The target is the bacterial nitrogen fixation protein NifQ: MNTKKPYPYQQAYQQICELLLSYADKNEKSQALAHTIAHKSLLMNHLYEDMGLSSRQEMNTLMQEHFPRLAAQKPDNIRWKKYLYDTIGHVAPACDLCHDYDNCFDCRILQ

The starting antibody Fv, numbered sequentially along its heavy (H:) and light (L:) chains, is: VH: EVQLVQSGAEVKKPGSSVKVSCKASGYTFTDHHMHWVRQAPGQGLEWIGYINPRRDTTKYAQKFQGRVTLTSDKSTSTAYMELSSLRSEDTAVYYCARDTRVLSPLAVWGQGTTVTVSS VL: DIQMTQSPSSLSASVGDRVTITCRASEHVFFEVSWYQQKPGKVPKLLIYNAKYRAEGVPSRFSGSGSGTDFTLTISSLQPEDVATYYCQHELFEIWTFGQGTRLEIK

Co-folded model of the target and the binder:
């Protein structure tokens, strides 16, 4: 059988959500945002687009406000969706769909 | 203050089309999706679809695919829903509703537009 | 599309009662469930998002719980102004579906 397994959406969601929740402290709005980011990170467009934001700078500002300790750890030269997936050790669904795992760093969706 | 103001009630014959408007104010129109939801008399809420005004992209519920067209006019901050090939079961109150940019799904609702389809 | 099935379809309770309304999704929807209140003659109002977080200005007697396929809205002490129809709703992969509604009345 040459068919690949379905993408593990539940596992990816849970791991990203758990990561973000560990940085949300007791702030309810930051906790709610963790669920939303985990969901939108499974979609096919740029994360800031799927979040309803107009730019990567708005995404950076949102993350600095709600997850400042995580934002302080993220290198400046990596995009948020790429960083989240690298941190949990997964390939995003967009990369899994195209099966070009070697070029995920060049993927326009994750960049 | 965020407000969504919809066009007035419509009475239509079967087989015709209706176009409902939703004028937004109090926020940056292109920063949020605009959703359309309907409610037939005595019935529940039914999601129709959304438009992303920044990119002019749309998503429709399967039931309405092919009969509904969502558009927007950024210069007037107005969203439109057009439903074609009307039938009596399309009689409903039609709502526009704005999603929350990053959190809550549908926090702001228009007042509703009653569309009556009868011969 | 994912179906959302609410239980019960209607109920009648007394002021001060604890009221529980459930919603079951036909597929796993993680935490992507919201709850809305629609009072007679009014537009819907968001109560709960992401299964358990109250929207701005929602009284603390309203709470949400659940994940996956089973979700619950609870009113800890029913008040007269809570007469309404309550809807659950999912949003997953940019498709939205409402439950059929639960009509709540005061005895």
């Amino acid at each position: 059988m040459n068919t690949k397994k379905p993408y593990p959406y539940q596992q990816a969601y849970q791991q990203i959500c758990e990561l973000l929740l560990s940085y949300a402290d007791k702030n309810e709005k930051s906790q709610a945002l963790a669920h939303t980011i985990a969901h939108k990170s499974l979609l096919m467009n740029h994360l800031y687009e799927d979040m309803g934001l107009s730019s990567r700078q708005e995404m950076n500002t949102l993350m600095q406000e709600h997850f400042p300790r995580l934002a302080a750890q993220k290198p400046d030269n990596i995009r948020w969706k790429k960083y989240l997936y690298d941190t949990i050790g997964h390939v995003a669904p967009a990369c899994d769909l195209c099966h070009d795992y070697d070029n995920c760093f060049d993927c326009r969706i994750l960049q | 203050e965020v407000q969504l103001v919809q066009s007035g009630a419509e009475v239509k014959k079967p087989g015709s089309s209706v176009k409902v408007s939703c004028k937004a104010s109090g926020y940056t129109f292109t920063d949020h999706h605009m959703h359309w939801v309907r409610q037939a008399p005595g019935q529940g809420l039914e999601w129709i679809g959304y438009i992303n005004p920044r990119r002019d992209t749309t998503k429709y519920a399967q039931k309405f695919q092919g009969r509904v067209t969502l558009t927007s006019d950024k210069s007037t901050s107005t969203a439109y829903m057009e439903l074609s090939s009307l039938r009596s079961e399309d009689t409903a109150v039609y709502y526009c509703a704005r999603d929350t940019r990053v959190l809550s799904p549908l926090a702001v609702w228009g007042q509703g537009t009653t569309v009556t389809v009868s011969s | 599309d994912i179906q959302m099935t609410q239980s019960p379809s209607s109920l009648s309770a007394s002021v001060g009662d604890r009221v529980t309304i459930t919603c079951r999704a036909s597929e796993h929807v993680f935490f992507e469930v919201s709850w809305y209140q629609q009072k007679p003659g009014k537009v819907p109002k968001l109560l709960i998002y992401n299964a358990k977080y109250r929207a701005e200005g929602v009284p603390s007697r309203f709470s949400g719980s659940g994940s996956g396929t089973d979700f619950t809205l609870t009113i800890s002490s029913l008040q007269p102004e809570d007469v309404a129809t309550y809807y659950c709703q999912h949003e997953l992969f940019e498709i939205w579906t409402f439950g059929q509604g639960t009509r709540l009345e005061i005895k």

Every structure here, like every gain, loss or tie in binding, is computed rather than measured.

Step 1. How would you characterise the predicted impact of H:R55D in CDR-H2 and L:N50D in CDR-L2 on the bound state?

Result: It is greatly destabilised in the model. H:R55 forms a salt bridge with E49 (unprefixed residues are the target's), while L:N50 hydrogen-bonds to the A32 backbone and touches H35. The variant cannot be placed reliably. Aspartate may repel E49, but this step cannot separate the mutations, and neither is kept.

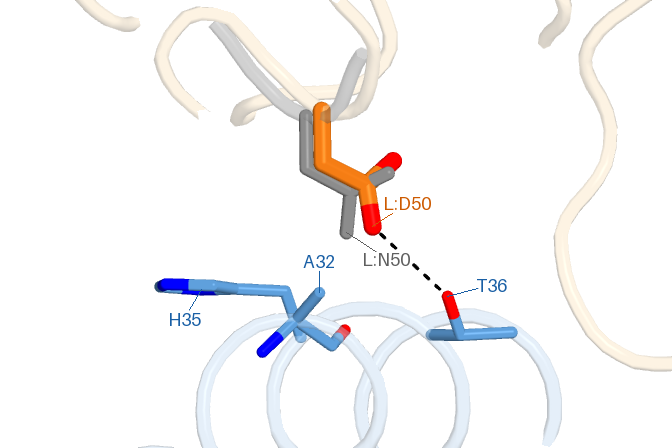
L:N50D near A32, H35 and T36, with the old side chain gray, the new one orange and target residues blue. Each close-up shows one of several predicted models, with close polar atoms joined by dashes; the text goes by what most predictions agree on, which may be fewer bonds.

Step 2. Is the L:E32R variant, altered in CDR-L1, predicted to bind more strongly?

Result: No, predicted binding is far weaker, and the parent sequence stays. The glutamate hydrogen-bonds to Y13 and rests against H39, whereas arginine leaves the binding geometry uncertain. Its length or positive charge probably suits this spot poorly.

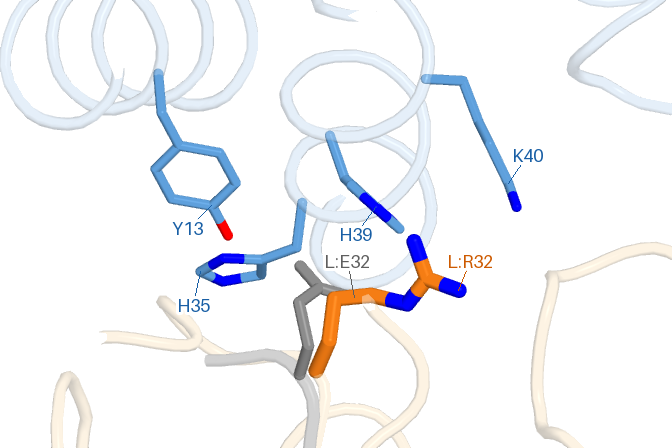
L:E32R laid onto the parent's pose, with Y13, H35, H39 and K40.

Step 3. What does H:V102P in CDR-H3 do to the modelled strength of the complex?

Result: It weakens the modelled complex and is dropped. Valine nestles against hydrophobic L33, M51 and L53. No dependable arrangement emerges with proline, which may bend the loop away from this patch.

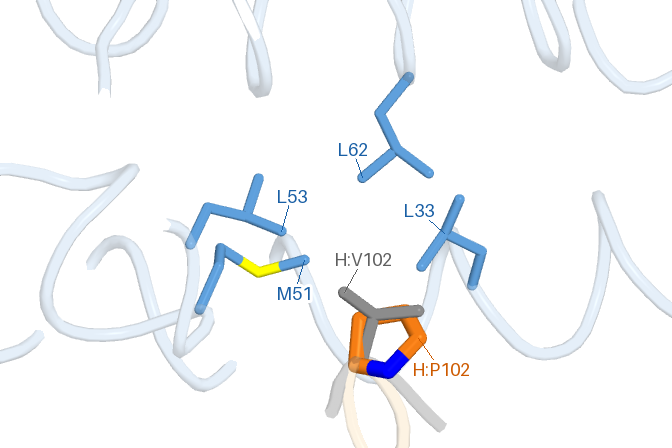
H:V102P beside L33, M51, L53 and L62.

Step 4. Does L:N50D alone hurt predicted binding?

Result: Yes, it hurts predicted binding badly and is discarded. Even with H:R55 intact, the binder has no clear placement. Asparagine can donate a hydrogen bond to the A32 backbone and aspartate cannot, which plausibly explains the loss.

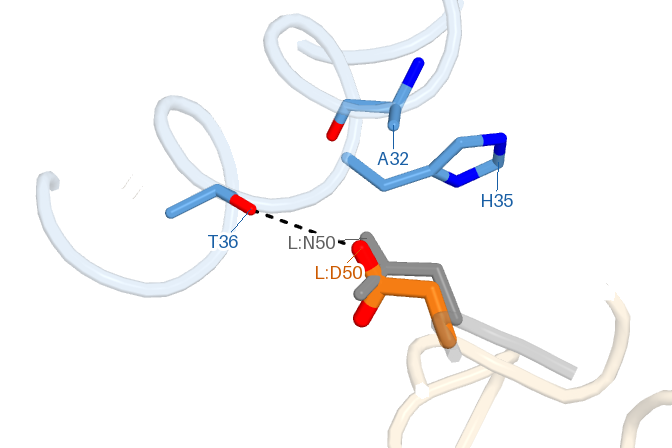
L:N50D with A32, H35 and T36.

Step 5. After L:Y53E in CDR-L2, is the binder expected to attach better?

Result: No, it is expected to attach far less well, so tyrosine stays. The ring lies along Q31, A32 and H35, while the variant's position is unresolved. Glutamate probably cannot replace that broad cover of the helix.

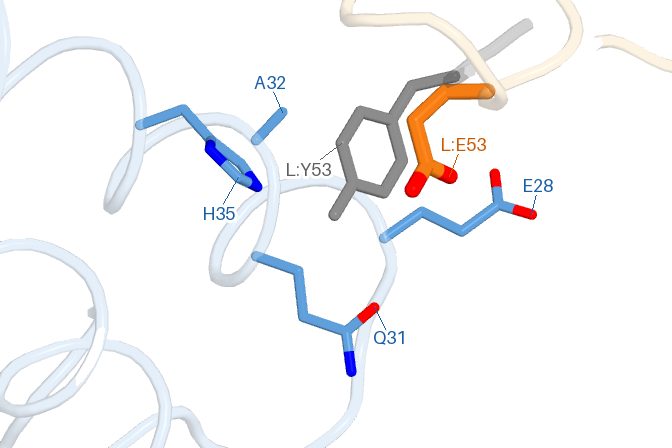
L:Y53E facing E28, Q31, A32 and H35.

Step 6. How does L:H28S in CDR-L1 affect the computed bound state?

Result: Computed stability is essentially unaltered, and the parent sequence stands. Serine trades histidine's packing against Q10 for a hydrogen bond. Elsewhere, H:S104 gains a hydrogen bond to K40, while CDR-L2 loses contact with H35. Such shifts may cancel out.

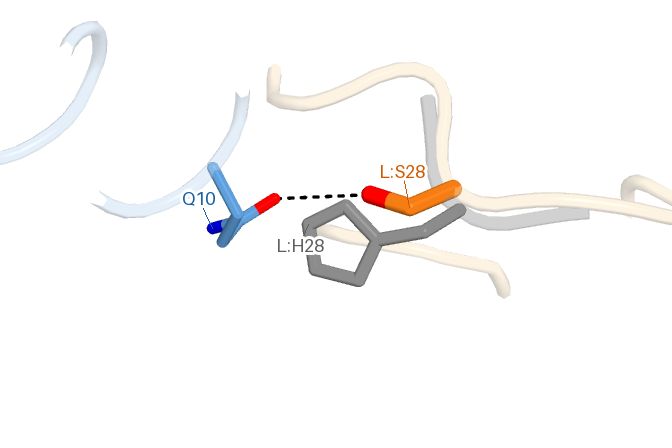
L:H28S next to Q10.

Step 7. Is the L:F30L variant, altered in CDR-L1, predicted to bind more strongly?

Result: Yes, predicted binding is stronger, and this becomes the parent sequence. Leucine touches Y9, Q10 and Y13 as phenylalanine does, and L:H28 gains a backbone hydrogen bond to Y9. The L:E32 hydrogen bond moves from Y13 to H39, and L:E91 loses its bonds to H39 and K40. The smaller hydrophobic group may let the loop settle more comfortably.

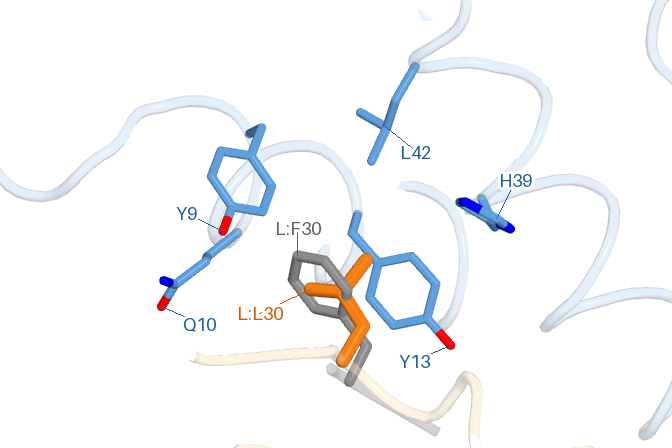
L:F30L among Y9, Q10, Y13, H39 and L42.

Step 8. What does L:E94I in CDR-L3 do to the predicted strength of the complex?

Result: It weakens the predicted complex and is not kept. Isoleucine still touches L43 and removes a negative charge close to D50, and L:E91 regains its K40 salt bridge. However, L:H28 loses its bond to Y9, and L:L30 parts from Y9 and Q10. Those losses may outweigh the relief of repulsion.

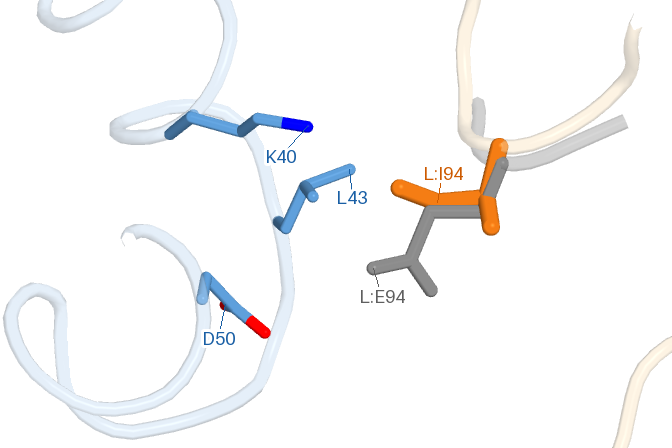
L:E94I near K40, L43 and D50.

Step 9. Does L:E91D in CDR-L3 hurt modelled binding?

Result: No, it helps in the model and joins the parent sequence. Either acid only grazes H39, so local contacts do not explain the gain. Farther away, H:D31 now meets G52 and hydrogen-bonds to S54, while H:R54 leaves S54, H:L103 leaves L33 and H:R101 loses its E58 salt bridge.

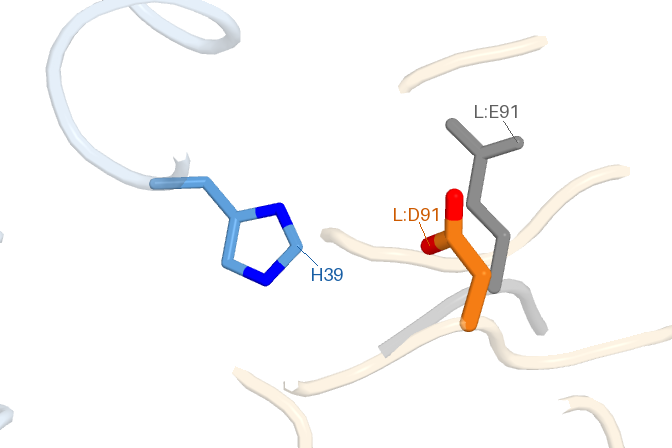
L:E91D beside H39.

Step 10. With L:E32R on this updated parent sequence, is the binder expected to attach better?

Result: No, expected attachment is again far poorer, and glutamate stays. It now both touches and hydrogen-bonds to H39, while arginine yields no trustworthy structure. The repeat suggests a mismatch with the site itself.

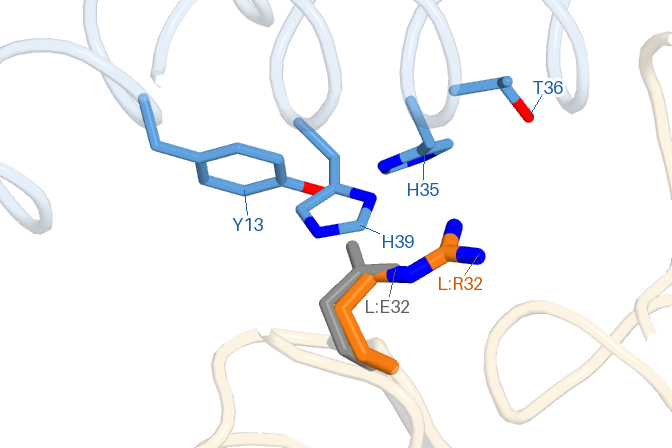
L:E32R with Y13, H35, T36 and H39.

Step 11. How would you describe the predicted impact of L:Y53V on the bound state?

Result: It is predicted to be destabilised, so the mutation is dropped. Tyrosine spans E28, Q31, A32 and H35, but valine reaches only E28. Neighbouring L:Y49 and L:N50 also lose their packing against A32 and H35, respectively. A small hydrophobic group seems unable to cover this helix face.

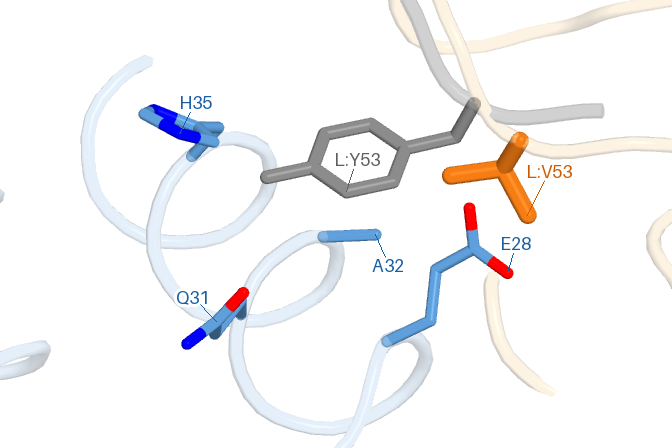
L:Y53V alongside E28, Q31, A32 and H35.

Step 12. Is the H:R54L variant, altered in CDR-H2, predicted to bind more strongly?

Result: No, predicted binding is weaker, and arginine stays. Leucine touches S54 instead of E49, and H:D31 loses its hold on G52 and S54. Regained CDR-H3 contacts, including the salt bridge from H:R101 to E58, apparently do not compensate. Positive charge near E49 may also matter.

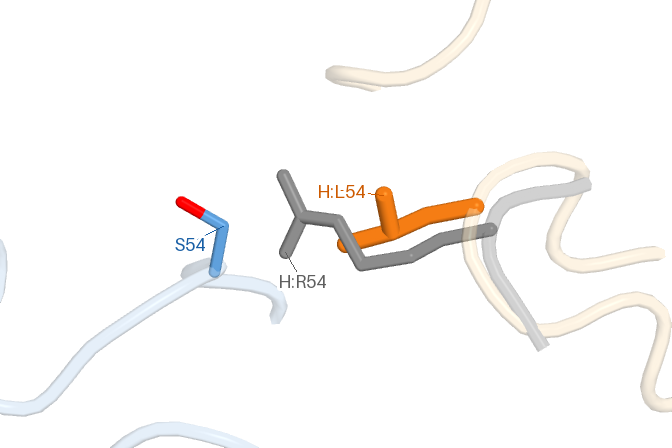
H:R54L near S54, with the old binder laid onto the new pose.

Step 13. What do H:R101Y in CDR-H3 and L:Y53F together do to the computed strength of the complex?

Result: They strengthen the computed complex, and both enter the parent sequence. H:R101 has no lasting target contact by now, and its replacement merely brushes G52 and L53. L:F53 keeps the ring's contacts with E28, Q31, A32 and H35. Shedding an unpaired charge or a hydroxyl could ease burial, but neither mutation can be credited alone.

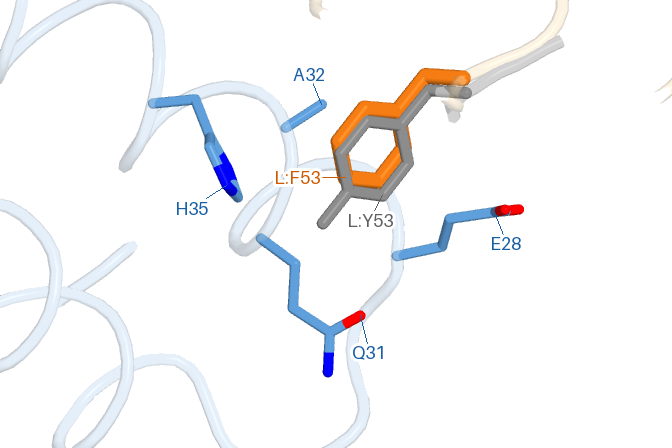
L:Y53F against E28, Q31, A32 and H35.

Step 14. Does L:F93V in CDR-L3 hurt predicted binding?

Result: Yes, predicted binding suffers severely, so phenylalanine stays. It sits against Y9, L42 and L43 and makes a backbone hydrogen bond to H39. Valine retains only the L43 contact and is probably too short to fill this hydrophobic site.

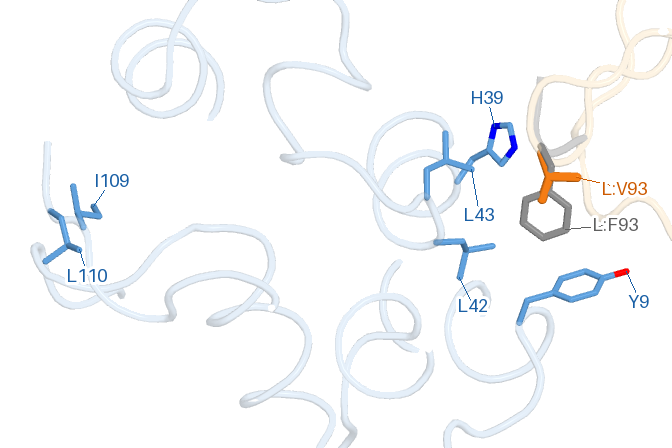
L:F93V amid Y9, H39, L42, L43, I109 and L110.

Step 15. After L:L92Y and L:E94L in CDR-L3, is the binder expected to attach better?

Result: No, it is expected to attach much less well, and neither mutation is kept. L:L92 only skims Y9 and H39, while L:E94 touches L43 and now forms a salt bridge with K40. The variant has no reliable fit. Crowding by tyrosine, loss of the charge pair, or both could be responsible.

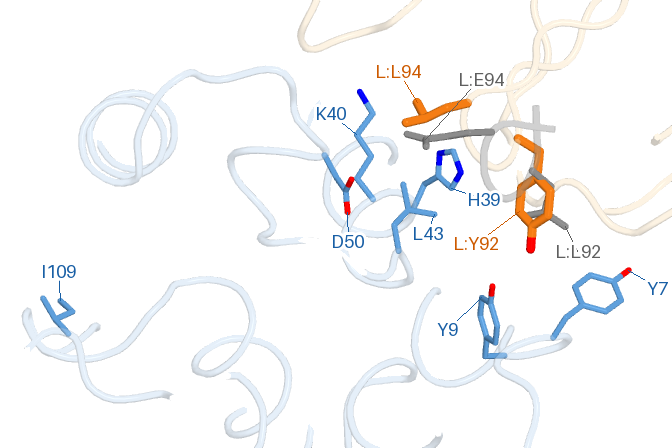
L:E94L and L:L92Y with Y7, Y9, H39, K40, L43, D50 and I109.

Step 16. How does L:E32L affect the modelled bound state?

Result: Modelled stability is about the same, and the parent sequence stands. Leucine gives up the H39 hydrogen bond but keeps the packing. The acid therefore seems dispensable, suggesting that arginine's penalty comes from its own charge or length.

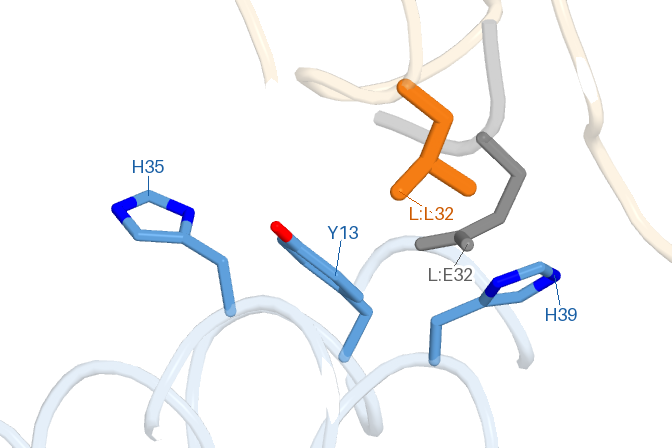
L:E32L near Y13, H35 and H39.

Step 17. Is the variant with L:F53Y and L:E94D predicted to bind more strongly?

Result: No, predicted binding is comparable, and neither mutation is adopted. Tyrosine covers the same helix residues as phenylalanine. Aspartate keeps the K40 salt bridge while losing both the L43 contact and the closeness to D50. Each swap may be tolerated, though opposing effects could be hidden.

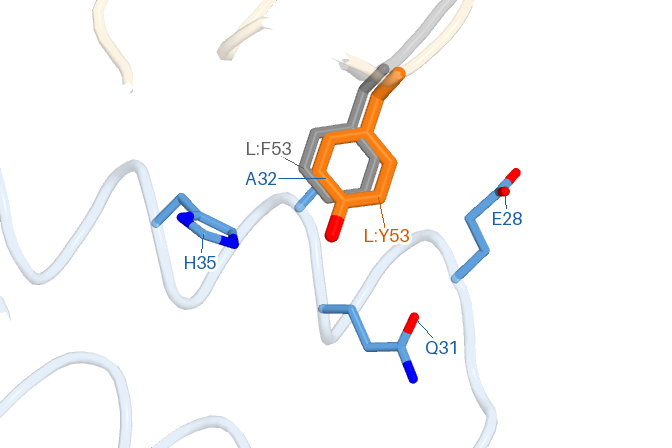
L:F53Y beside E28, Q31, A32 and H35.

The best design comes from step 13 and carries L:F30L, L:E91D, H:R101Y and L:Y53F. It is predicted to bind far better than the start: VH: EVQLVQSGAEVKKPGSSVKVSCKASGYTFTDHHMHWVRQAPGQGLEWIGYINPRRDTTKYAQKFQGRVTLTSDKSTSTAYMELSSLRSEDTAVYYCARDTYVLSPLAVWGQGTTVTVSS VL: DIQMTQSPSSLSASVGDRVTITCRASEHVLFEVSWYQQKPGKVPKLLIYNAKFRAEGVPSRFSGSGSGTDFTLTISSLQPEDVATYYCQHDLFEIWTFGQGTRLEIK

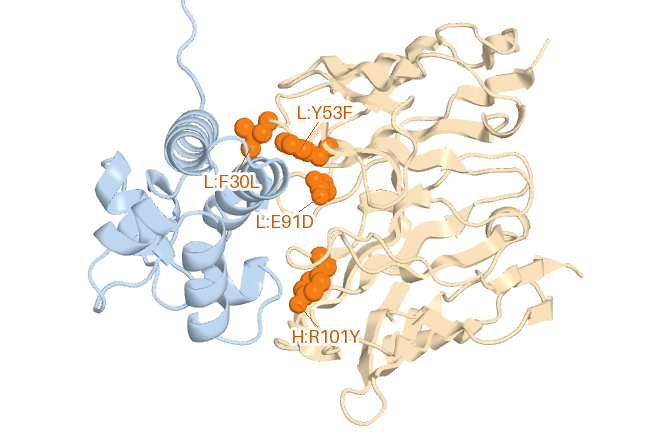
The final complex, with the target pale blue, the binder pale orange and side chains that differ from the start as orange spheres.

Against NifQ, the predictions favor aromatic rings at L:53, covering the helix from E28 to H35, and at L:93, against Y9, L42 and L43. They prefer leucine to phenylalanine at L:30 and valine to proline at H:102, beside L33 and M51. Among polar residues, they favor asparagine at L:50 for the A32 backbone, arginine at H:54 near E49 and the shorter acid at L:91. An acid at L:94 near K40 also looks useful. H:R55 pairs with E49 and H:D31 bonds to S54, though neither is tested alone.

There is modelled room for serine at L:28 and leucine at L:32. The changes to avoid are arginine at L:32, an acid at L:50 or L:53, valine in place of either key ring, and aliphatic replacements for the charges at H:54 and L:94.